Swapping residues in a minibinder against an AMP-dependent synthetase/ligase domain

The target was an AMP-dependent synthetase/ligase domain-containing protein from Actinomycetota, possibly just one domain of it.

Target sequence: MSRSVAWGVGQYEVSDRTRVAWEVGHDEIDRAIGAGSTVLAGLGISAGDRVLFTSMLSEAVHFWPLVLATMLAGAQLSCADAARGEARRVRMFTRLLAYRAVLGITPAVLDGLDELGADYTDVLGRVPVIGARPGAYERLAGTGLAPHDFVLAGPAVAIATEPGGPAWVNRDEWELDIDDGWVTVTSRRPRLTGFDRVRTAVRASVVDGHGLVPARSWPDRGPRP

Starting binder: MLFLSKDTILNALDNFEDPESIEFFISYALSRFGDKLTEEDKKEIYKKFEKVKKKFEKLEKLF

Modelled complex:
Amino acid sequence: MSRSVAWGVGQYEVSDRTRVAWEVGHDEIDRAIGAGSTVLAGLGISAGDRVLFTSMLSEAVHFWPLVLATMLAGAQLSCADAARGEARRVRMFTRLLAYRAVLGITPAVLDGLDELGADYTDVLGRVPVIGARPGAYERLAGTGLAPHDFVLAGPAVAIATEPGGPAWVNRDEWELDIDDGWVTVTSRRPRLTGFDRVRTAVRASVVDGHGLVPARSWPDRGPRP
Amino acid sequence: MLFLSKDTILNALDNFEDPESIEFFISYALSRFGDKLTEEDKKEIYKKFEKVKKKFEKLEKLF
């Protein structure tokens, strides 16, 4: 499969182990890069800073705008897969380089750190901004670190600008609501694939129509509902 | 309206610290802007990629 096809198609979870593909236009990606610049500024990331992203190739539509925004801001960037085996690379990077942020860390990477016998505080304790996926957030907060929620809510990326605060989506693009405890997403701008109260696999409360606070005791992780 | 000139692409390669991200970026840039690049430009991009890749390999050896 050519890399150009992967550029036009994202995936999002709609229930336990069910994913839906959606087509994404080049103008949608361009707007997302612009929004990504605002998010990075809100996290205090500027020229000369260093950011580590943990993601999977299937998440390129969610992460690529942030990666490009980081590069365009004049910041240094590193990537590792958000998988158990890539914990070695995460530890290598954080030992050798000073990161302003690590964004998108998963329970799988933490499982890999456990296998290596690595202490989370040794690996991440000097990183001012830790963007943690559901499940990883709870594990890191349980060690006394102050993670930010980093949530893939259907087609949207929600990021908390403060530890313990709501994770925000781009309000110009997305409106959030709740359907039976599940976050729904509505697109506010024209897209190749429009969204009209589309149910995601995220359990959360919604703040001001564009923030979310994940449910901490519910199974809202990875390929689960 | 995103546009990446040859010089912007070359400078951006200095911002990446792993070879997989660099390959992904180059693939993206060539796919989207390759029609605006000469063959000499592409050679220059790949030459710089090899330099950055060697820098990463040296970093990994510290581990």
């Amino acid at each position: 499969m050519s890399r150009s096809v992967a550029w036009g198609v994202g995936q999002y979870e709609v229930s336990d182990r069910t994913r839906v593909a959606w087509e994404v236009g080049h103008d949608e990606i361009d707007r997302a890069i612009g929004a990504g610049s605002t998010v990075l500024a809100g996290l205090g990331i500027s020229a000369g800073d260093r950011v580590l992203f943990t993601s999977m190739l299937s998440e390129a539509v969610h992460f690529w705008p942030l990666v490009l925004a980081t590069m365009l801001a004049g910041a240094q960037l590193s990537c590792a897969d958000a998988a158990r085996g890539e914990a070695r690379r995460v530890r290598m990077f954080t030992r050798l380089l000073a990161y302003r942020a690590v964004l998108g860390i998963t329970p799988a990477v933490l499982d890999g750190l456990d296998e290596l016998g690595a202490d989370y505080t040794d690996v991440l304790g000097r990183v001012p901004v830790i963007g943690a996926r559901p499940g990883a957030y709870e594990r890191l907060a349980g060690t006394g670190l102050a993670p930010h929620d980093f949530v893939l809510a259907g087609p949207a990326v929600a990021i908390a600008t403060e530890p313990g605060g709501p994770a925000w989506v781009n309000r110009d693009e997305w409106e959030l609501d709740i359907d039976d405890g599940w976050v729904t997403v509505t697109s506010r701008r024209p897209r190749l694939t429009g969204f009209d109260r589309v149910r995601t696999a995220v359990r959360a409360s919604v703040v001001d129509g564009h923030g979310l606070v994940p449910a901490r005791s519910w199974p809202d992780r990875g390929p689960r509902p | 309206m995103l546009f990446l000139s040859k010089d912007t692409i070359l400078n951006a390669l200095d911002n990446f610290e792993d070879p997989e991200s660099i390959e992904f970026f180059i693939s993206y840039a060539l796919s989207r802007f390759g029609d605006k690049l000469t063959e000499e430009d592409k050679k220059e991009i790949y030459k710089k990629f090899e330099k950055v890749k060697k820098k990463f390999e040296k970093l990994e050896k510290l581990f």

Every structure and binding effect described here was computed, and none was measured.

The first mutant changed binder alanine 12 to serine and glutamate 23 to lysine. Ala12, in helix 1, had rested against target Met71, while Glu23, in helix 2, had no lasting contact. The predicted interaction suffered badly, and the starting design remained the incumbent. No reliable bound structure emerged. A hydroxyl may sit poorly beside methionine, but the charge reversal could also have been responsible.

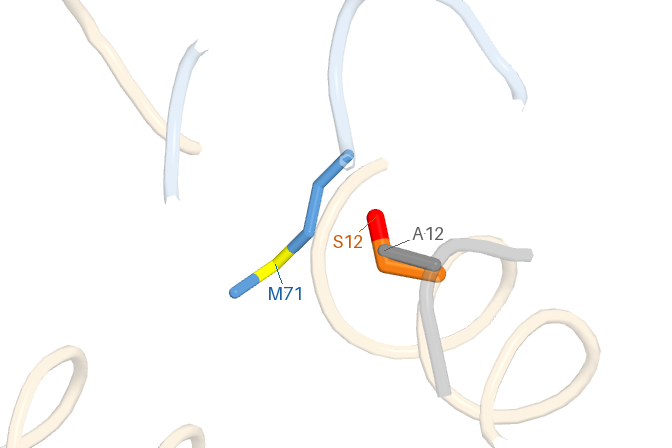
Alanine 12 to serine beside target Met71, with the old side chain gray, the new one orange and the target's residues blue. Here and below, any dashes link polar atoms that lie close in one sampled model; the text counts only contacts that most of the models share.

Next came asparagine 15 to lysine, in helix 1. Asn15 had hydrogen-bonded to the backbone of target Met71 and made a backbone-to-backbone bond with target Leu77. This was flagged as a large predicted affinity gain and became the incumbent. Lys15 kept the Leu77 bond and lay against target Met71 and Gly74, while binder Glu17 gained packing with target Leu77. Lysine's long hydrocarbon stem probably covered this surface better than a short amide could.

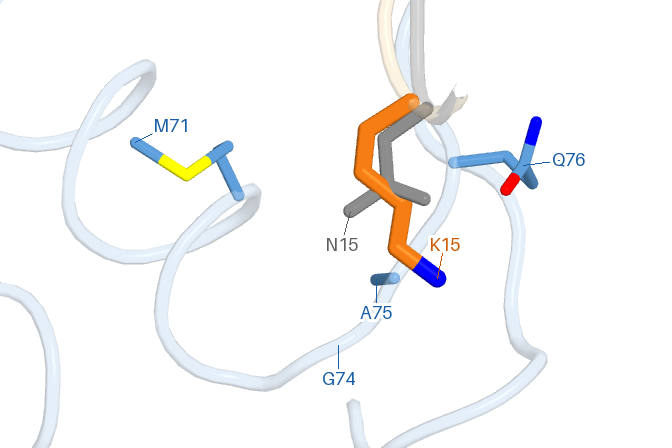
Asparagine 15 to lysine, with target Met71, Gly74, Ala75 and Gln76.

Leucine 2 to valine altered the binder's N-terminal loop, where Leu2 had grazed target Asp30, Ile33 and Leu72. With this swap, the complex was predicted to form less readily, so it was dropped. Val2 brushed only Leu72, though binder Phe24 picked up target Leu57. The shorter side chain apparently lacked the necessary reach.

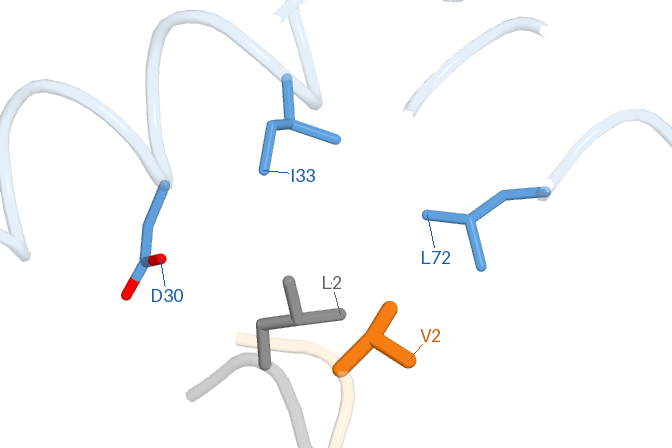
Leucine 2 to valine, with target Asp30, Ile33 and Leu72.

Leucine 59 to phenylalanine enlarged a helix 3 residue that had packed against target Leu96. The modelled interaction suffered heavily, and the incumbent stayed. The mutant had no trustworthy placement on the target, so there were no contacts to explain why this design took the ring so poorly.

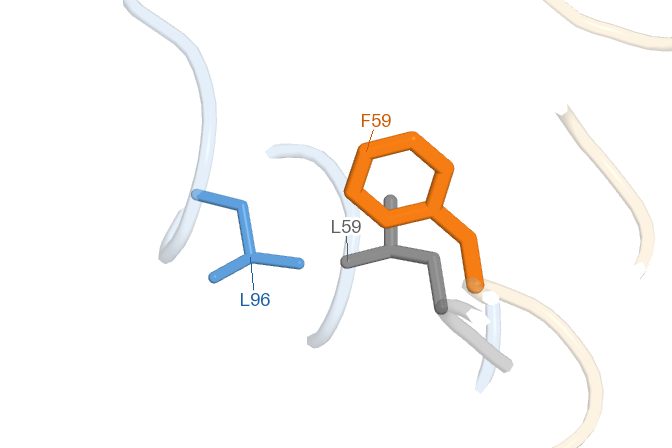
Leucine 59 to phenylalanine, with target Leu96.

The next mutant paired phenylalanine 16 to aspartate with phenylalanine 24 to leucine. Phe16, in the loop after helix 1, had touched target Trp64, Met71 and Leu77, and Phe24, in helix 2, had touched target Trp7 and Trp64. The flag was a large predicted affinity loss, and neither swap was kept. The binding mode became uncertain. Putting a carboxylate among hydrophobic residues was plausibly costly, though its effect was not isolated.

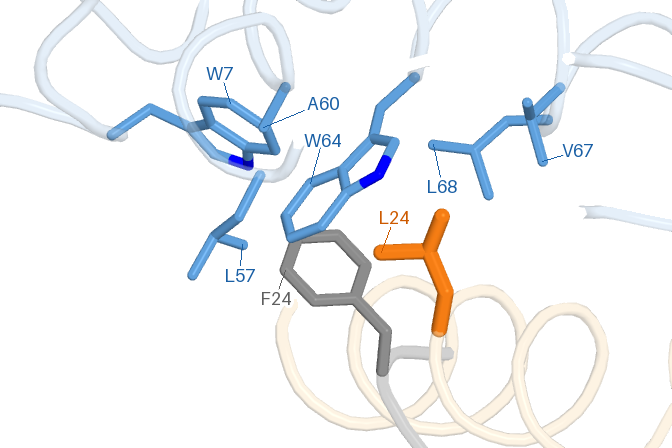
Phenylalanine 24 to leucine, with target Trp7, Leu57, Trp64 and their neighbors.

Methionine 1 to alanine trimmed a terminal residue that had only skimmed target Arg3 and Asp30. The complex was expected to form about as readily, and the incumbent stood. Ala1 still skimmed Asp30, while binder Phe24 gained target Leu57 and binder Tyr28 gained target Trp64. The methionine had probably contributed little.

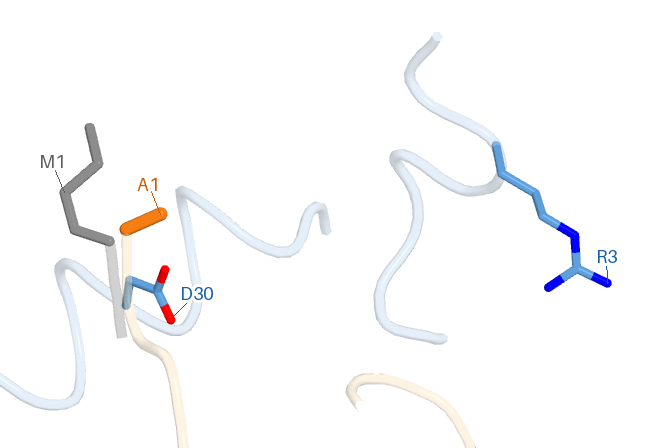
Methionine 1 to alanine, with target Arg3 and Asp30.

Leucine 2 to isoleucine, glutamate 20 to methionine and phenylalanine 24 to tyrosine went in together. Leu2 had made its light contacts, Glu20 in helix 2 had formed a salt bridge with target Arg89, and Phe24 had met target Trp7 and Trp64. The predicted interaction was much poorer, and all three were discarded. No dependable complex appeared. Methionine could not replace the salt bridge, which offered one possible explanation among several.

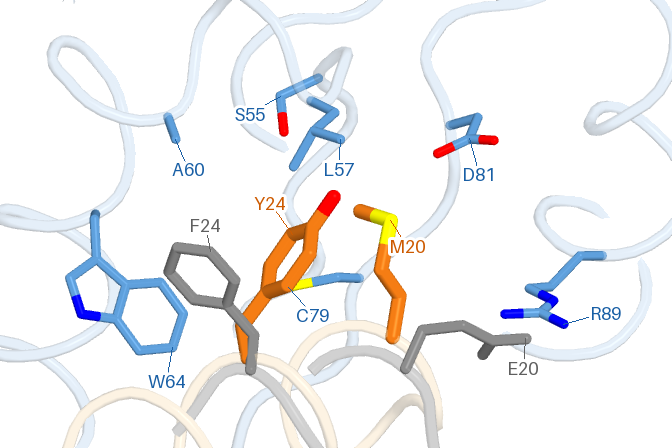
Phenylalanine 24 to tyrosine and glutamate 20 to methionine, overlaid on the earlier pose near target Leu57, Trp64 and Arg89.

Another triple combined methionine 1 to serine, phenylalanine 24 to arginine and phenylalanine 63 to alanine. Met1 had skimmed target Arg3 and Asp30, Phe24 had met target Trp7 and Trp64, and the C-terminal Phe63 had covered target Met92 and Leu96. It was flagged as a large predicted affinity gain, and all three entered the incumbent.

Ser1 grazed target Asp30, Arg24 lay against target Trp64, and Ala63 retained target Met92. Binder Leu2 gained a backbone hydrogen bond to target Asp30, and binder Leu62 took up target Leu96. Binder Glu17 lost its packing with target Ser78, and binder Glu60 lost a salt bridge to target Arg89. Arginine can stack favorably on tryptophan, and a smaller terminus may have let helix 3 settle, but no single swap could be credited.

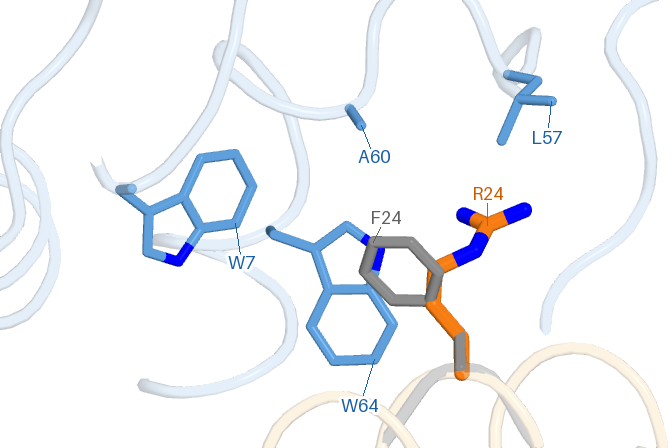
Phenylalanine 24 to arginine, with target Trp7, Leu57, Ala60 and Trp64.

Then came serine 1 to arginine, aspartate 14 to histidine and aspartate 18 to serine. Ser1 had grazed target Asp30, and the backbone of Asp14 had bonded to target Gln76. Asp18, in the loop after helix 1, had packed against target Cys79 and hydrogen-bonded to its backbone. The complex was predicted to form far less readily, so the incumbent held. With no credible docking, a disturbed Cys79 bond was only a guess at the cause.

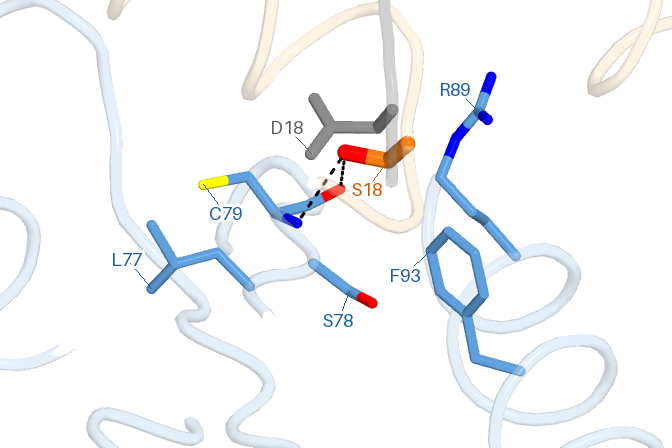
Aspartate 18 to serine, with target Ser78, Cys79, Arg89 and Phe93.

Aspartate 35 to glutamate was paired with glutamate 60 to aspartate. Asp35, in helix 2, had no steady partner, while Glu60, in helix 3, had leaned on target Met92. The computed interaction suffered greatly, and the pair was set aside. No convincing arrangement was found. Both charges were preserved, so aspartate's shorter reach or weaker helix preference at position 60 may have mattered.

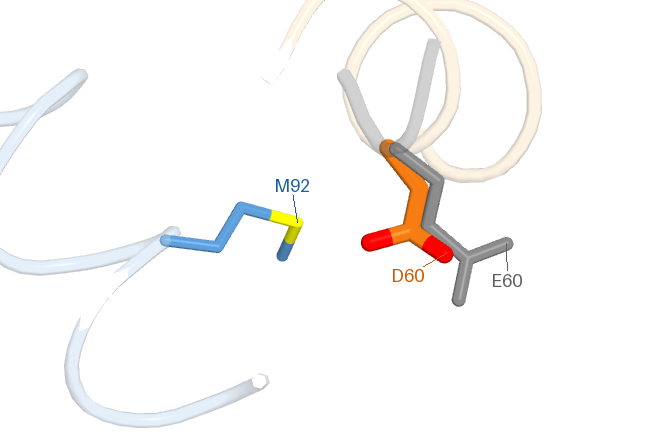
Glutamate 60 to aspartate, overlaid on the earlier pose beside target Met92.

The next mutant carried aspartate 18 to arginine, leucine 59 to methionine and alanine 63 to glycine. These binder residues had contacted target Cys79, Leu96 and Met92, respectively. The flag was a steep predicted affinity loss, and none was retained. The binder's position was again uncertain. Arginine's side chain cannot accept a hydrogen bond from the backbone as aspartate's can, but the other swaps clouded that reading.

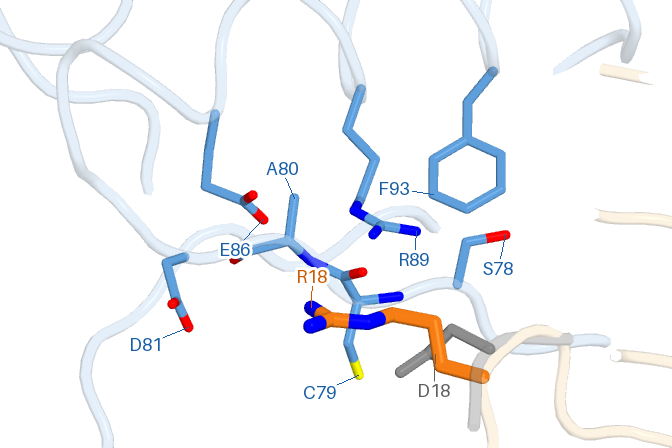
Aspartate 18 to arginine, with target Cys79, Asp81, Glu86, Arg89 and Phe93.

Arginine 32 to lysine changed a helix 2 residue that had packed against target His26 and formed a salt bridge with target Asp30. The complex was expected to form much less readily, leaving the incumbent in place. Lys32 merely brushed His26 and made no bridge. Binder Leu59 gained target Met92, but binder Glu17 lost packing with target Leu77. Positive charge alone seemed insufficient, probably because the bridge needed arginine's reach and broad guanidinium group.

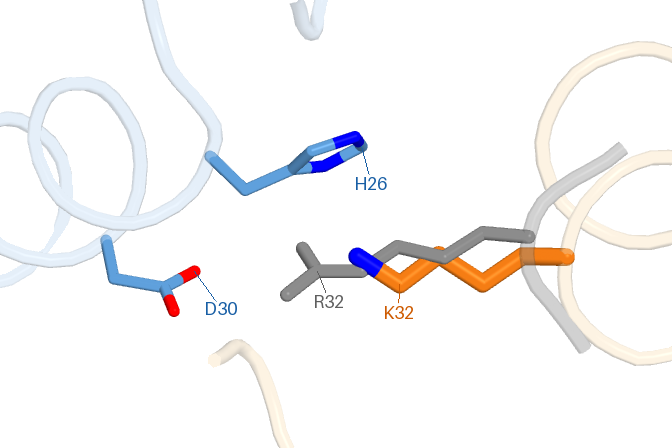
Arginine 32 to lysine, with target His26 and Asp30.

Leucine 4 to phenylalanine came with glutamate 17 to glutamine. Leu4, in the N-terminal loop, had grazed target Leu72. Glu17, in the loop after helix 1, had formed a salt bridge with target Arg50, hydrogen bonds with target Gln76 and Ser78, and a backbone bond with target Leu77. The predicted interaction deteriorated sharply, and both were dropped. No reliable structure resulted. Neutralizing the partner of Arg50 was a likely cause, though the added ring could have contributed.

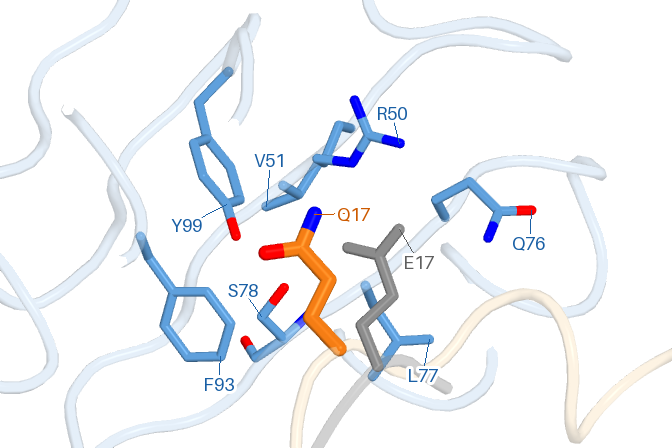
Glutamate 17 to glutamine, overlaid on the earlier pose near target Arg50, Gln76, Leu77 and Ser78.

Leucine 2 to phenylalanine was combined with phenylalanine 25 to tyrosine. Leu2 had packed against target Asp30 and bonded to it through its backbone, while Phe25, in helix 2, had nestled among target Trp64, Leu68 and Met71. This drew a flag for a large predicted affinity loss and went no further. The mutant could not be placed with confidence. A hydroxyl in that greasy patch, or extra bulk at position 2, might have been the problem.

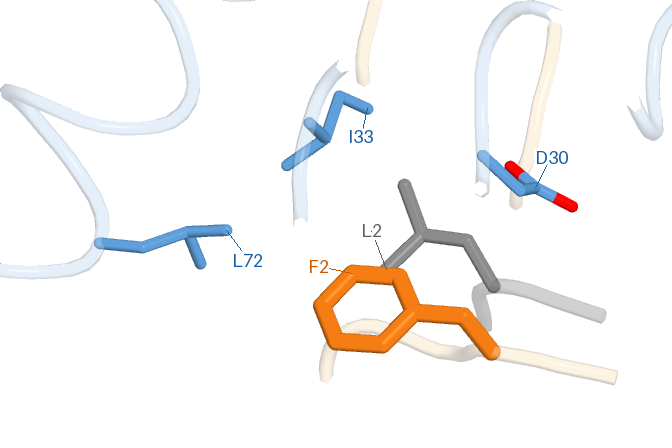
Leucine 2 to phenylalanine, with target Asp30, Ile33 and Leu72.

Serine 31 to glutamate, glutamate 57 to lysine and leucine 59 to phenylalanine followed. Ser31 in helix 2 and Glu57 in helix 3 had no steady target contacts, and Leu59 had rested on target Leu96. The complex was predicted to form far less readily, and the incumbent survived. There was no dependable bound model, so contacts could not separate the charge changes from the ring.

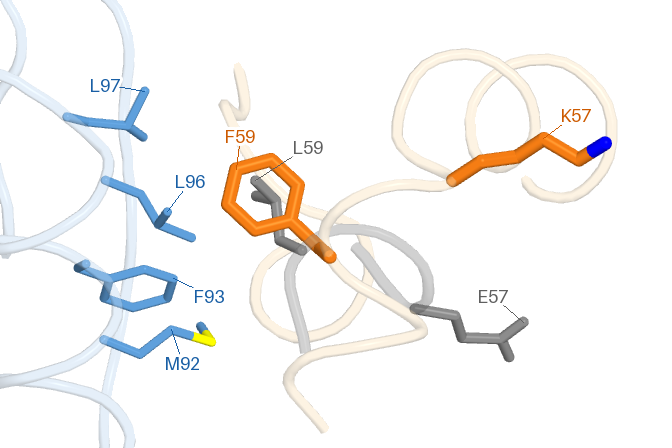
Leucine 59 to phenylalanine and glutamate 57 to lysine, with target Met92, Phe93, Leu96 and Leu97.

Alanine 12 to glycine was then paired with leucine 59 to phenylalanine. Ala12 had touched target Met71, and Leu59 target Leu96. The predicted interaction benefited, and this mutant became the incumbent. Gly12 only grazed Met71, while Phe59 spread across target Met92, Phe93, Leu96 and Leu97. Binder Lys15 gained packing with target Ala75 and Gln76, binder Glu17 shifted its packing from target Leu77 to Gln76, and binder Arg32 lost target His26. Since Phe59 had twice appeared in much poorer mutants, its value probably depended on context. Glycine may have let the binder shift enough to seat the ring.

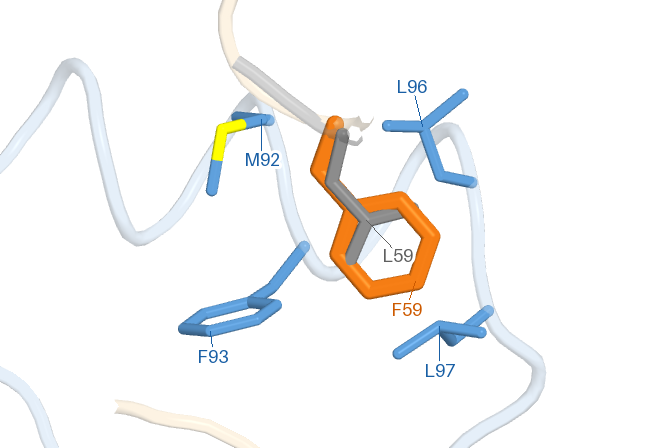
Leucine 59 to phenylalanine, with target Met92, Phe93, Leu96 and Leu97.

Arginine 32 to valine replaced the salt-bridge partner of target Asp30. The flag was a major predicted affinity loss, so arginine stayed. No credible complex emerged. Valine offered neither charge nor reach, which fitted the lysine result in suggesting that this bridge mattered.

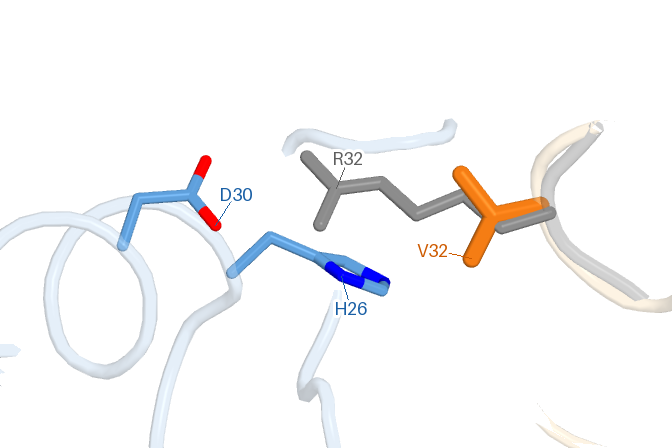
Arginine 32 to valine, overlaid on the earlier pose near target His26 and Asp30.

Glutamate 17 to tyrosine changed the residue that had bridged to target Arg50 and bonded to target Gln76, Leu77 and Ser78. The complex was expected to form far less readily, and the swap was rejected. Tyr17 kept the Gln76 and Leu77 bonds and reached target Leu97, but lost Arg50 and Ser78. Binder Leu2 and Asp14 also lost their backbone bonds to the target. New packing by binder Phe16 and Tyr28 apparently could not repay the lost polar network.

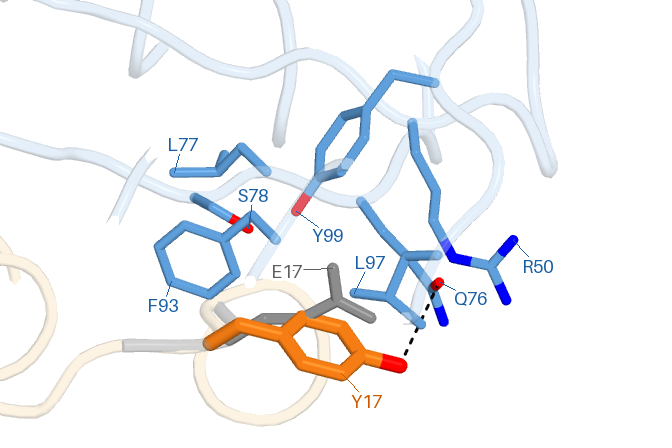
Glutamate 17 to tyrosine, with target Arg50, Gln76, Leu77, Ser78 and Leu97.

The best design overall carried Ser1, Gly12, Lys15, Arg24, Phe59 and Ala63. It had a confidently modelled interface and was predicted to bind far better than the start.

Final binder: SLFLSKDTILNGLDKFEDPESIERFISYALSRFGDKLTEEDKKEIYKKFEKVKKKFEKFEKLA

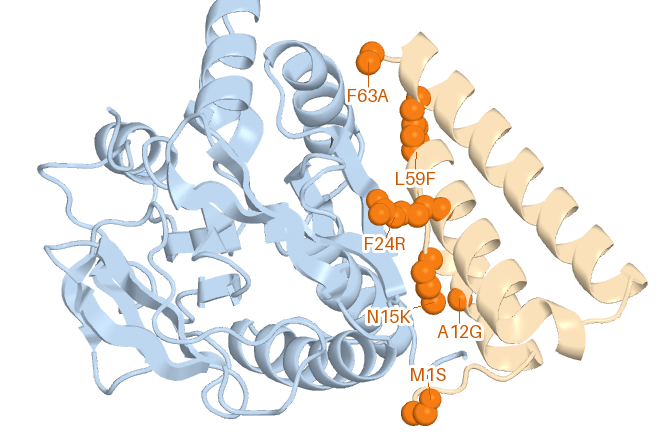
The whole final complex, with the target pale blue, the binder pale orange and the side chains that differ from the start as orange spheres.

For this target, the predictions favored a binder segment running along the target's Gln76 to Cys79 strand, with lysine at binder position 15 and glutamate at 17 to engage target Arg50. They also favored arginine at 32, opposite target Asp30, and leucine over valine at 2. Single swaps supported these choices most directly.

With less certainty, they favored keeping binder Asp18 against target Cys79, binder Glu20 against target Arg89, and binder Phe16 and Phe25 on the hydrophobic surface around target Met71. Arginine at 24 against target Trp64 and a small residue at 63 were favored only as part of a group. Phenylalanine at 59 suited the target's Met92 to Leu97 patch, but only in the design with Gly12. The predictions argued against breaking the salt bridges, adding polar groups to the hydrophobic core of the interface, and assuming that a conservative swap would be harmless.